A surface that mixes charged side chains with small nonpolar residues and exposed backbone asks a binder to match both charge and shape. Ribose 5-phosphate isomerase A from Actinomycetota presents such a site, with arginine-rich helices beside loops containing glycine, alanine and proline. The starting design is an 89-residue minibinder. All structures and binding effects described here are computational predictions, not experimental measurements.

Target sequence: MDVEQEKRLAAEAAAELVEDGMTVGLGTGSTVRYLLPALARRRLRIICVATSPRTMRAASELGLDVRPFDTLDHLDITIDGADQIAPDGWLVKGGGGAHTREKIVAAAASRFIVIADSRKPVDALHGPVPLELLEFGLPATLRRLEPVAVRAAPRSPDGGILADYHGEVEDPATLAERLSATPGVVGHGLFPPRLVASVLVGRGDSIERRAVQDLP

Starting binder sequence: MNYDWDFNFDDGFTFEEVDDYLKELIKELLGEDLDEDEIDELIDRIYFLMYYLGLNFAEFVAEVSDEEAYEELRKALKEFLKQIRERRQ

Folding the sequences together gives this model.
């Protein structure tokens, strides 16, 4: 199986989009872990923000300048993976539980670049959709969200309750609006196309590049 | 300075050493029938657990050497693996 090669190719192509002096959002997951050495080898003067402790540890050990996201209010580029990629650019993210931080970092960037292997494009998004919920009133929130399941060892890095919405994803925009409007939902794993500048998908030994948004 | 996360990355271990240990621990706890993406998600989950509990890697290793903690981790990871597989079907 060429999945690891596909991840590496997508990540290496994305690394070439980073320029000296940029502020860079670093996502989570195995595809991003191929990005980190590719960036480090370029010896750029960049400031990085990580979305997970594992990414932060890996990036810091490689000598990347990883800082908390508590003083910057904007990033030049964010590079992250996705669990599912729809033809119109809707994503499912958050299988690993970092989707709230991932969405914040993606939304803060001028360009959000998605990197993926060939398994991630799908004809239509399907559940489950990851959620992060407040602990306060959790049983009431869960009732409103049925069908829903709380994850084992459910705490996010921010202390929220990780769960999965198991209902149908017939119209991602309608579902995202409903989830965002539900009291007790901190975040969810549906990422709209307007956040995404482009998608880089590894396919065998080559890269498919797809622009999603013409951003200013 | 890193105000987001525990600064105990200076626990005397490289990233690769931590990653290798966690891979072996996961295989011991759950068995050998795991693919690379499952192992990767489980490692990320252990990192979240360490940081939620405020443990660096050395402290985590000491904690899971206790038989009760070891069994609690096994139960949690088995349930998480089940959830991973349900999401991928």
């Amino acid at each position: 199986m060429d999945v690891e090669q596909e991840k590496r190719l997508a990540a290496e192509a994305a690394a070439e989009l980073v320029e000296d002096g940029m502020t860079v959002g670093l996502g989570t997951g195995s595809t991003v872990r191929y990005l980190l050495p590719a960036l480090a080898r370029r010896r750029l003067r960049i400031i990085c923000v990580a979305t997970s402790p594992r990414t932060m540890r890996a990036a810091s050990e490689l000598g990347l300048d990883v800082r908390p996201f508590d003083t910057l209010d904007h990033l030049d580029i964010t590079i992250d993976g996705a669990d599912q990629i729809a033809p119109d650019g809707w994503l499912v993210k958050g299988g690993g539980g970092a989707h709230t931080r991932e969405k914040i970092v993606a939304a803060a960037a001028s360009r959000f670049i998605v990197i993926a292997d060939s398994r991630k494009p799908v004809d239509a998004l399907h559940g489950p959709v990851p959620l992060e919920l407040l602990e306060f009133g959790l049983p009431a929130t869960l009732r409103r969200l049925e069908p829903v399941a709380v994850r084992a060892a459910p705490r996010s890095p921010d202390g929220g309750i990780l769960a999965d919405y198991h209902g149908e994803v017939e119209d991602p925009a309608t579902l995202a609006e409903r989830l965002s409007a539900t009291p007790g939902v901190v975040g969810h794993g549906l990422f709209p196309p307007r956040l995404v500048a482009s998608v880089l998908v590894g396919r065998g030994d080559s890269i498919e590049r797809r622009a999603v948004q013409d951003l200013p | 300075m890193n105000y987001d996360w525990d600064f105990n990355f200076d626990d005397g271990f490289t990233f690769e050493e931590v990653d290798d240990y966690l891979k072996e621990l996961i295989k011991e706890l759950l068995g050998e029938d795991l693919d690379e993406d499952e192992i990767d998600e489980l490692i990320d989950r252990i990192y979240f657990l360490m940081y939620y509990l405020g443990l660096n890697f050395a402290e985590f290793v000491a904690e899971v050497s206790d038989e009760e903690a070891y069994e609690e981790l096994r139960k949690a990871l088995k349930e998480f693996l089940k959830q991973i597989r349900e999401r991928r079907q």

In the starting model, binder D19, D40 and D44 form salt bridges with target R54, and binder D11 pairs with target R57. Binder F15 and Y47 lie against both arginines, while the binder's second and fourth helices meet the target loop spanning R151 to P157. All substitutions below are in the binder.

In trial 1, R45W is predicted to boost binding over the starting design. The original arginine, in the second helix, touches target P154. Tryptophan keeps that contact, adds packing against target A153 and hydrogen-bonds to the backbone of target A152. Binder F48 also gains contacts, while binder W5 loses some. The indole plausibly suits this loop by offering a flat face to its nonpolar residues and an NH to its backbone. This variant becomes the current lead.

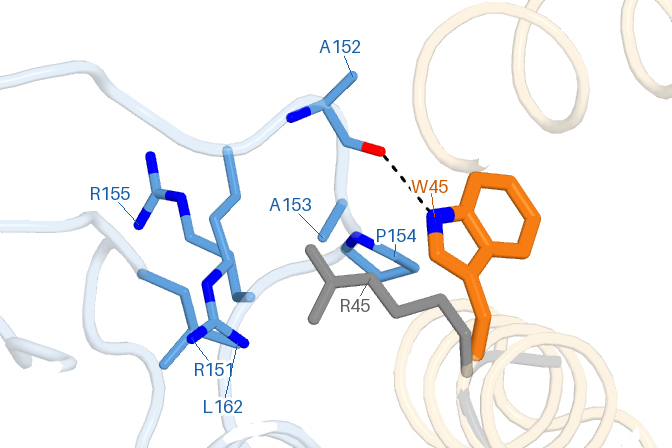
R45W is shown beside target A152, A153 and P154, with the old side chain gray, the new one orange and target residues blue. The close-ups each come from a single predicted structure, whose polar contacts are dashed; only those that persist from model to model count as bonds in the text.

Trial 2 changes the binder by Y52E, with no net effect on predicted binding. The tyrosine, in the second helix, rests against target R155. Glutamate retains this contact, reaches target P154 and hydrogen-bonds to the R155 backbone. The cost of partly desolvating a carboxylate may offset these additions. The current lead is unchanged.

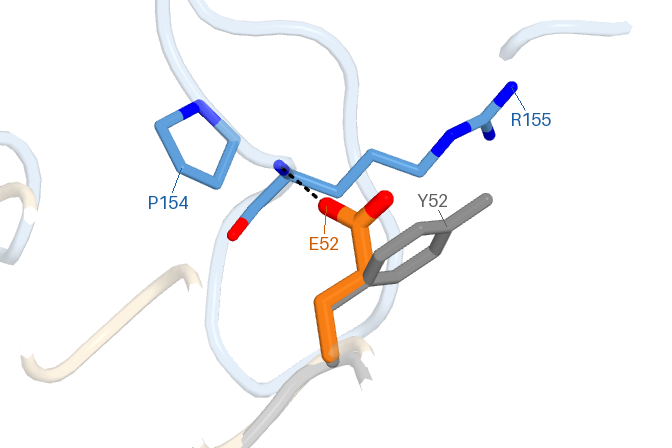
Y52E is shown with target P154 and R155.

Carrying D19E in trial 3, the binder is expected to bind about as well as the current lead. Both acids form a salt bridge from the first helix to target R54, suggesting that either length can place the charge adequately. Binder Y47 loses its contact with target R57, and the substitution is not kept.

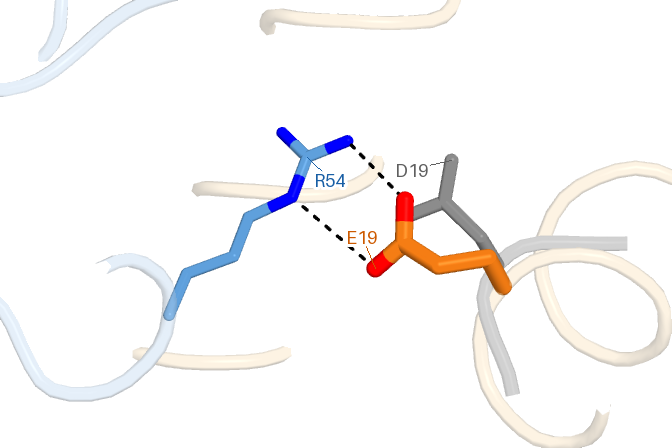
D19E is shown with target R54.

In trial 4, Y3D+E36K+F48A is predicted to reduce affinity greatly compared with the current lead, and is discarded. Binder loop position 3 has no stable target contact before or after, while K36, in the second helix, gains one with target E4. Binder F48, in the same helix, spans target P53, G97, A98, P154, P157 and L162, of which alanine reaches only P154. Lost nonpolar packing is a possible cause, but this trial cannot separate the three substitutions.

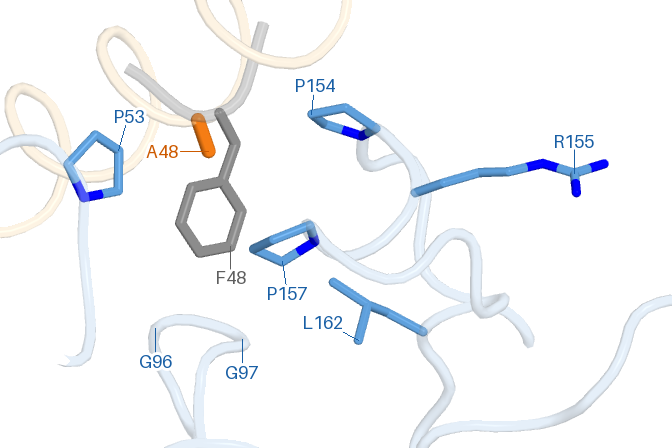
F48A is shown with target P53, G97, P154, P157 and L162.

Swapped into the current lead in trial 5, W5F leaves predicted binding essentially unaltered. In this binder loop, tryptophan contacts target M56 and V66, whereas phenylalanine sits against target S52, P53, M56 and R101. The smaller ring appears to trade one packing arrangement for a comparable one and is not adopted here.

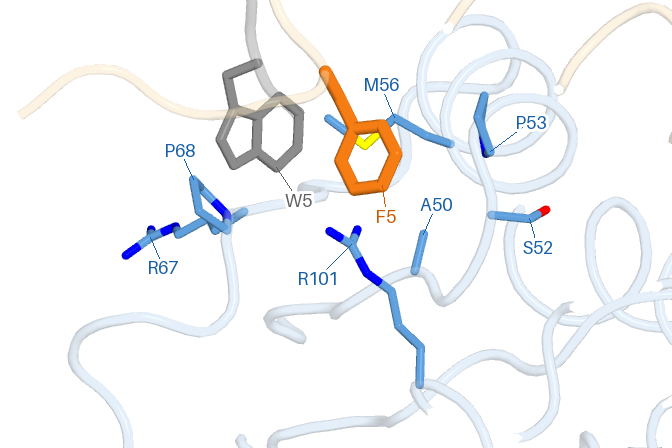
W5F is shown with target S52, P53, M56 and R101.

Trial 6 introduces Y47S, and modelled binding is impaired. From the second helix, tyrosine covers target P53, R54 and R57, but serine only grazes R54. Binder F48 also loses contact with target L162, although binder W5 gains contacts. Serine is probably too short to replace a ring lying against proline and arginine side chains. Y47 stays.

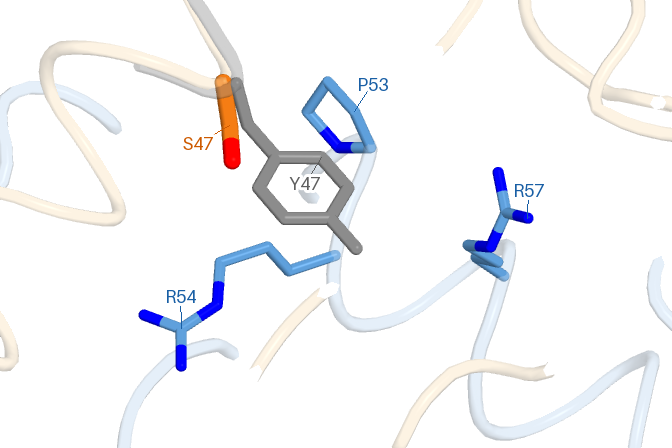
Y47S is shown with target P53, R54 and R57.

With E36K+F48A+Y52E in trial 7, the binder is predicted to be about as strong as the current lead, which stands. Binder K36 again touches target E4, and binder A48 keeps only target P154. Binder E52 makes its hydrogen bond to the target R155 backbone, and binder F80 gains contact with target R151. Losing the F48 ring is therefore tolerable in this combination. The contrast with trial 4 could reflect harm from Y3D, compensation by Y52E, or both.

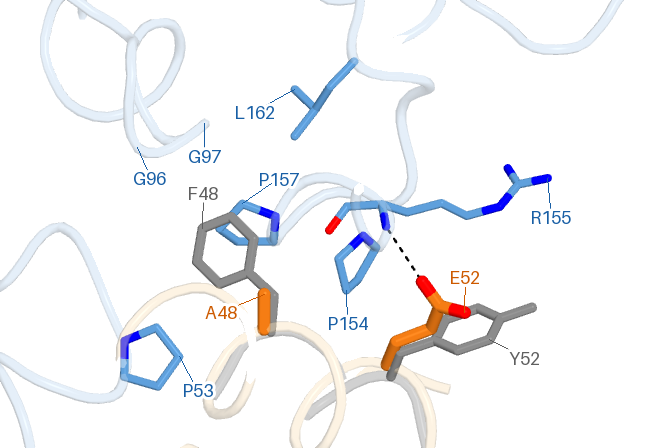
F48A and Y52E are shown with target P53, P154, R155 and P157.

In trial 8, E79M is predicted to preserve the affinity of the current lead and is not retained. Either side chain reaches from the fourth helix to target A152, so this contact does not appear to depend on charge.

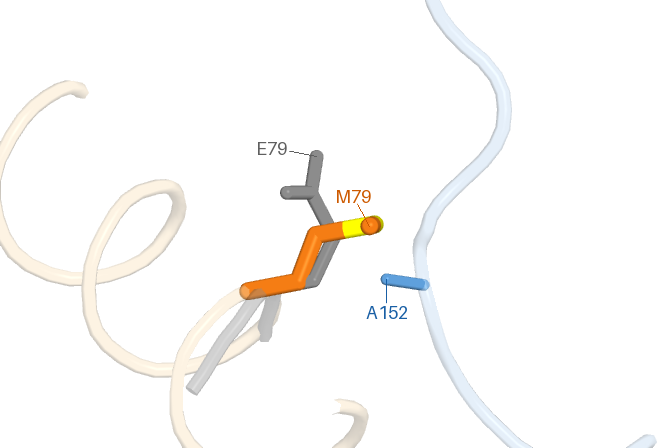
E79M is shown with target A152.

Placed in the current lead in trial 9, F15P impairs computed binding. Phenylalanine, in the first helix, lies against target R54, R57 and A58, and its backbone hydrogen-bonds to target E61. Proline touches R57, A58 and E61 but loses both the R54 contact and the hydrogen bond. Its small ring and lack of a backbone NH could each contribute to the decline. F15 stays.

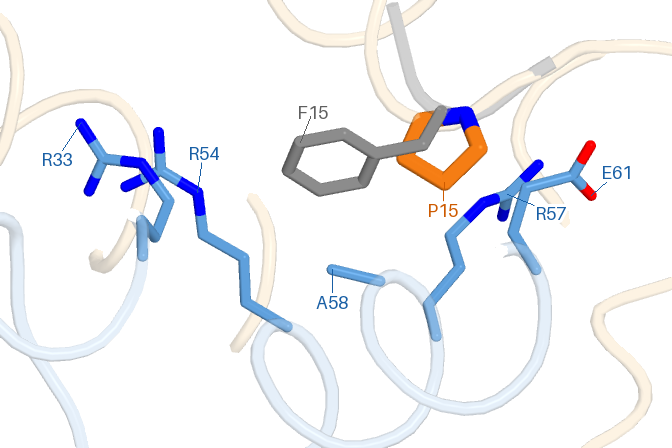
F15P is shown with target R54, R57, A58 and E61.

Trial 10 applies F13L+Y47R+Y51L, and a large predicted impairment follows. In the current lead, the backbone of binder loop residue F13 hydrogen-bonds to target R57. Binder Y47 covers target P53, R54 and R57, and binder Y51 meets target P53 and P157. The variant cannot be placed reliably on the target, so its contacts are unknown. Repulsion between the new arginine and the target's arginines is plausible, as is lost aromatic packing, but neither is isolated. The set is rejected.

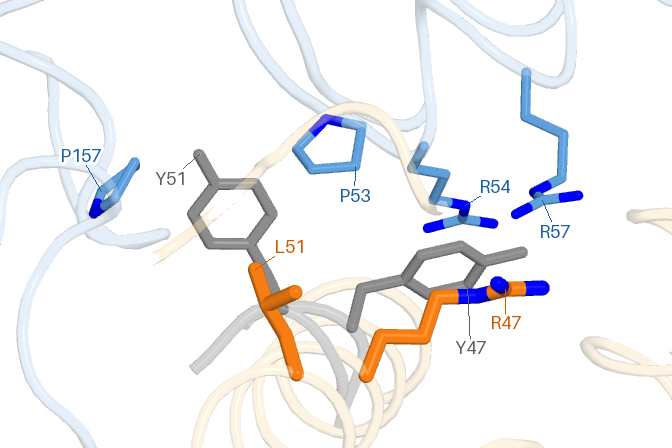
Y47R and Y51L are shown with target P53, R54, R57 and P157.

Bearing Y52A in trial 11, the binder is expected to be on a par with the current lead, which is kept. Alanine gives up the contact with target R155, while binder W5 and F9 gain contacts with target S52 and P53, respectively. Together with trial 2, this suggests that the tyrosine ring contributes little here.

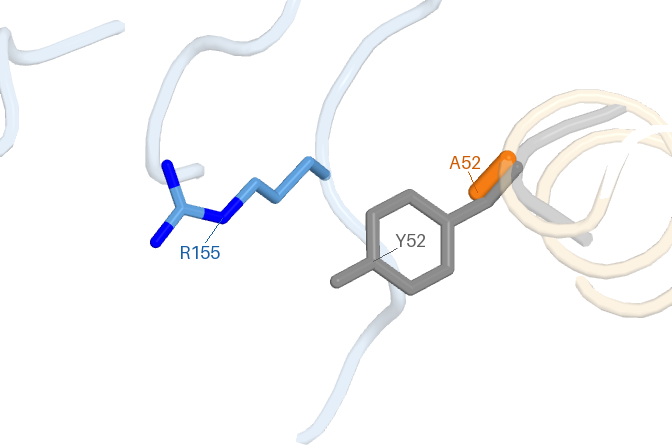
Y52A is shown with target R155.

In trial 12, T14Y+V18M+D40R is predicted to lower affinity sharply relative to the current lead, and is dropped. Binder T14, in a loop, and V18, in the first helix, originally only brush target R57, with T14 also near target E61. Binder D40, in the second helix, forms salt bridges with target R33 and R54 and hydrogen-bonds to the backbone of target S30. No dependable binding geometry emerges for the variant. Charge reversal beside two arginines is a likely cause, although the added bulk at positions 14 and 18 may also matter.

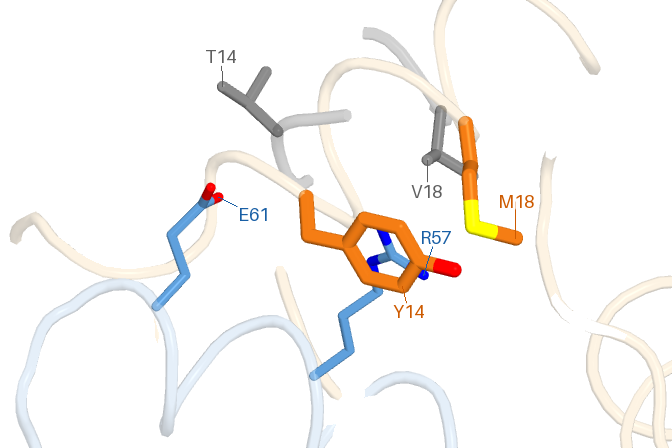
T14Y and V18M are shown with target R57 and E61, with the variant overlaid on the earlier design's pose.

Introduced into the current lead in trial 13, W5L does not appreciably alter predicted binding and is set aside. Leucine loses the tryptophan's contacts with target M56 and V66 and forms no lasting replacement. Binder F7 now meets M56, which may compensate.

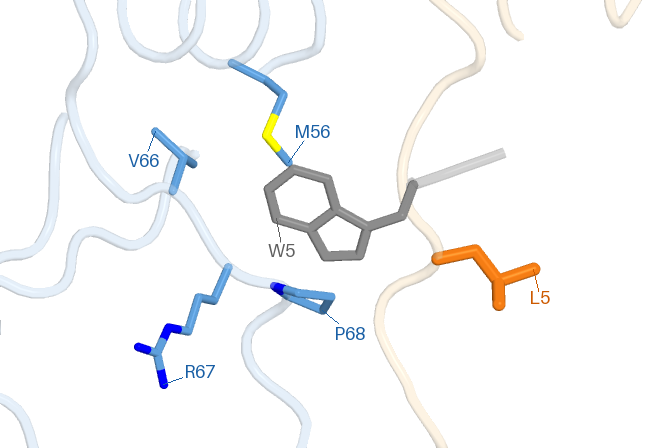
W5L is shown with target M56, V66, R67 and P68.

Trial 14 changes the binder by W5F+D19E+Y52E, and predicted binding is enhanced. Binder F5 contacts target R101 in place of M56 and V66, and binder E19 maintains the salt bridge to target R54. Binder E52 adds contact with target P154 and the hydrogen bond to the target R155 backbone. Elsewhere, binder R87 gains a salt bridge with target D164. Each substitution is about neutral alone, so small benefits may add up or the interface may settle differently; the contacts do not resolve which. All three are carried forward.

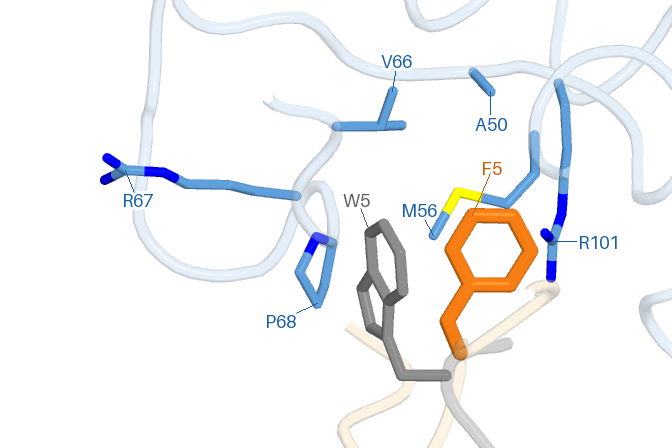
W5F is shown with target M56, V66 and R101.

Carrying Y47W in trial 15, the binder is predicted to match the current lead, so tyrosine is retained. Tryptophan covers the same target residues, P53, R54 and R57, while binder F48 gains target A98 and loses P53 and S156. Given the result with serine, the position seems to favor an aromatic face without rewarding a larger one.

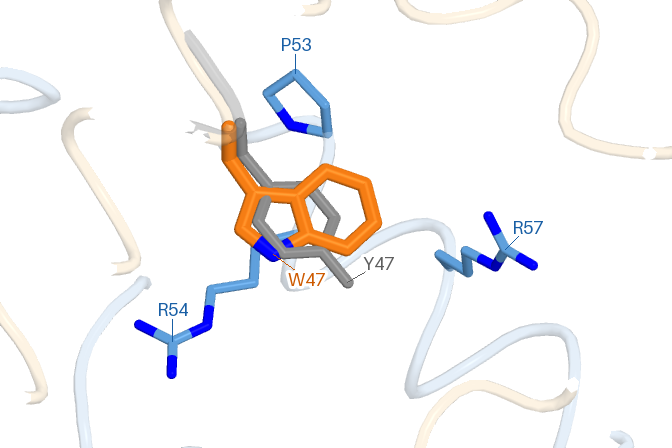
Y47W is shown with target P53, R54 and R57.

The best design overall is that of trial 14, which carries W5F+D19E+R45W+Y52E. It is predicted to bind better than the starting design, and its interface is modelled with confidence.

Final binder sequence: MNYDFDFNFDDGFTFEEVEDYLKELIKELLGEDLDEDEIDELIDWIYFLMYELGLNFAEFVAEVSDEEAYEELRKALKEFLKQIRERRQ

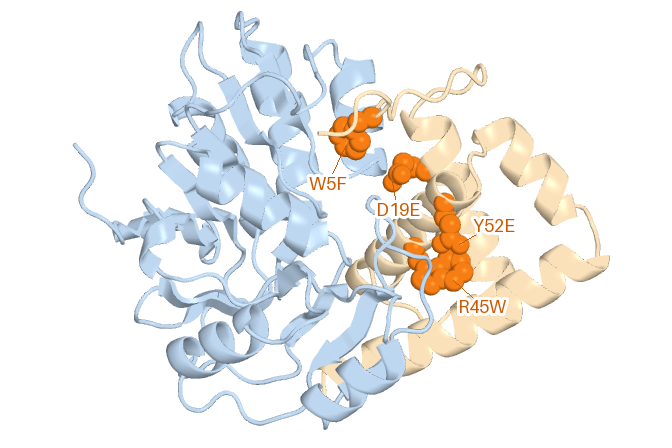
The final complex is shown with the target pale blue, the binder pale orange and the side chains that differ from the start as orange spheres.

For this target, the predictions favor acids and aromatic rings around the helical arginines. Binder D11, E19, D40 and D44 supply the charge partners for target R33, R54 and R57, while binder F15 and a tyrosine or tryptophan at position 47 supply the packing. At the target loop around A152 to P154, they favor binder W45, the only substitution that improves predicted binding alone. Binder F5, E19 and E52 help as a group. Positions 5, 52 and 79 tolerate the alternatives tried, and the broad packing of F48 is dispensable in at least one combination. The predictions argue against proline at position 15 and serine at position 47. Less certainly, because the evidence comes from combined substitutions, they also disfavor aspartate at position 3 and positive charge at positions 40 and 47, which face the target's arginines.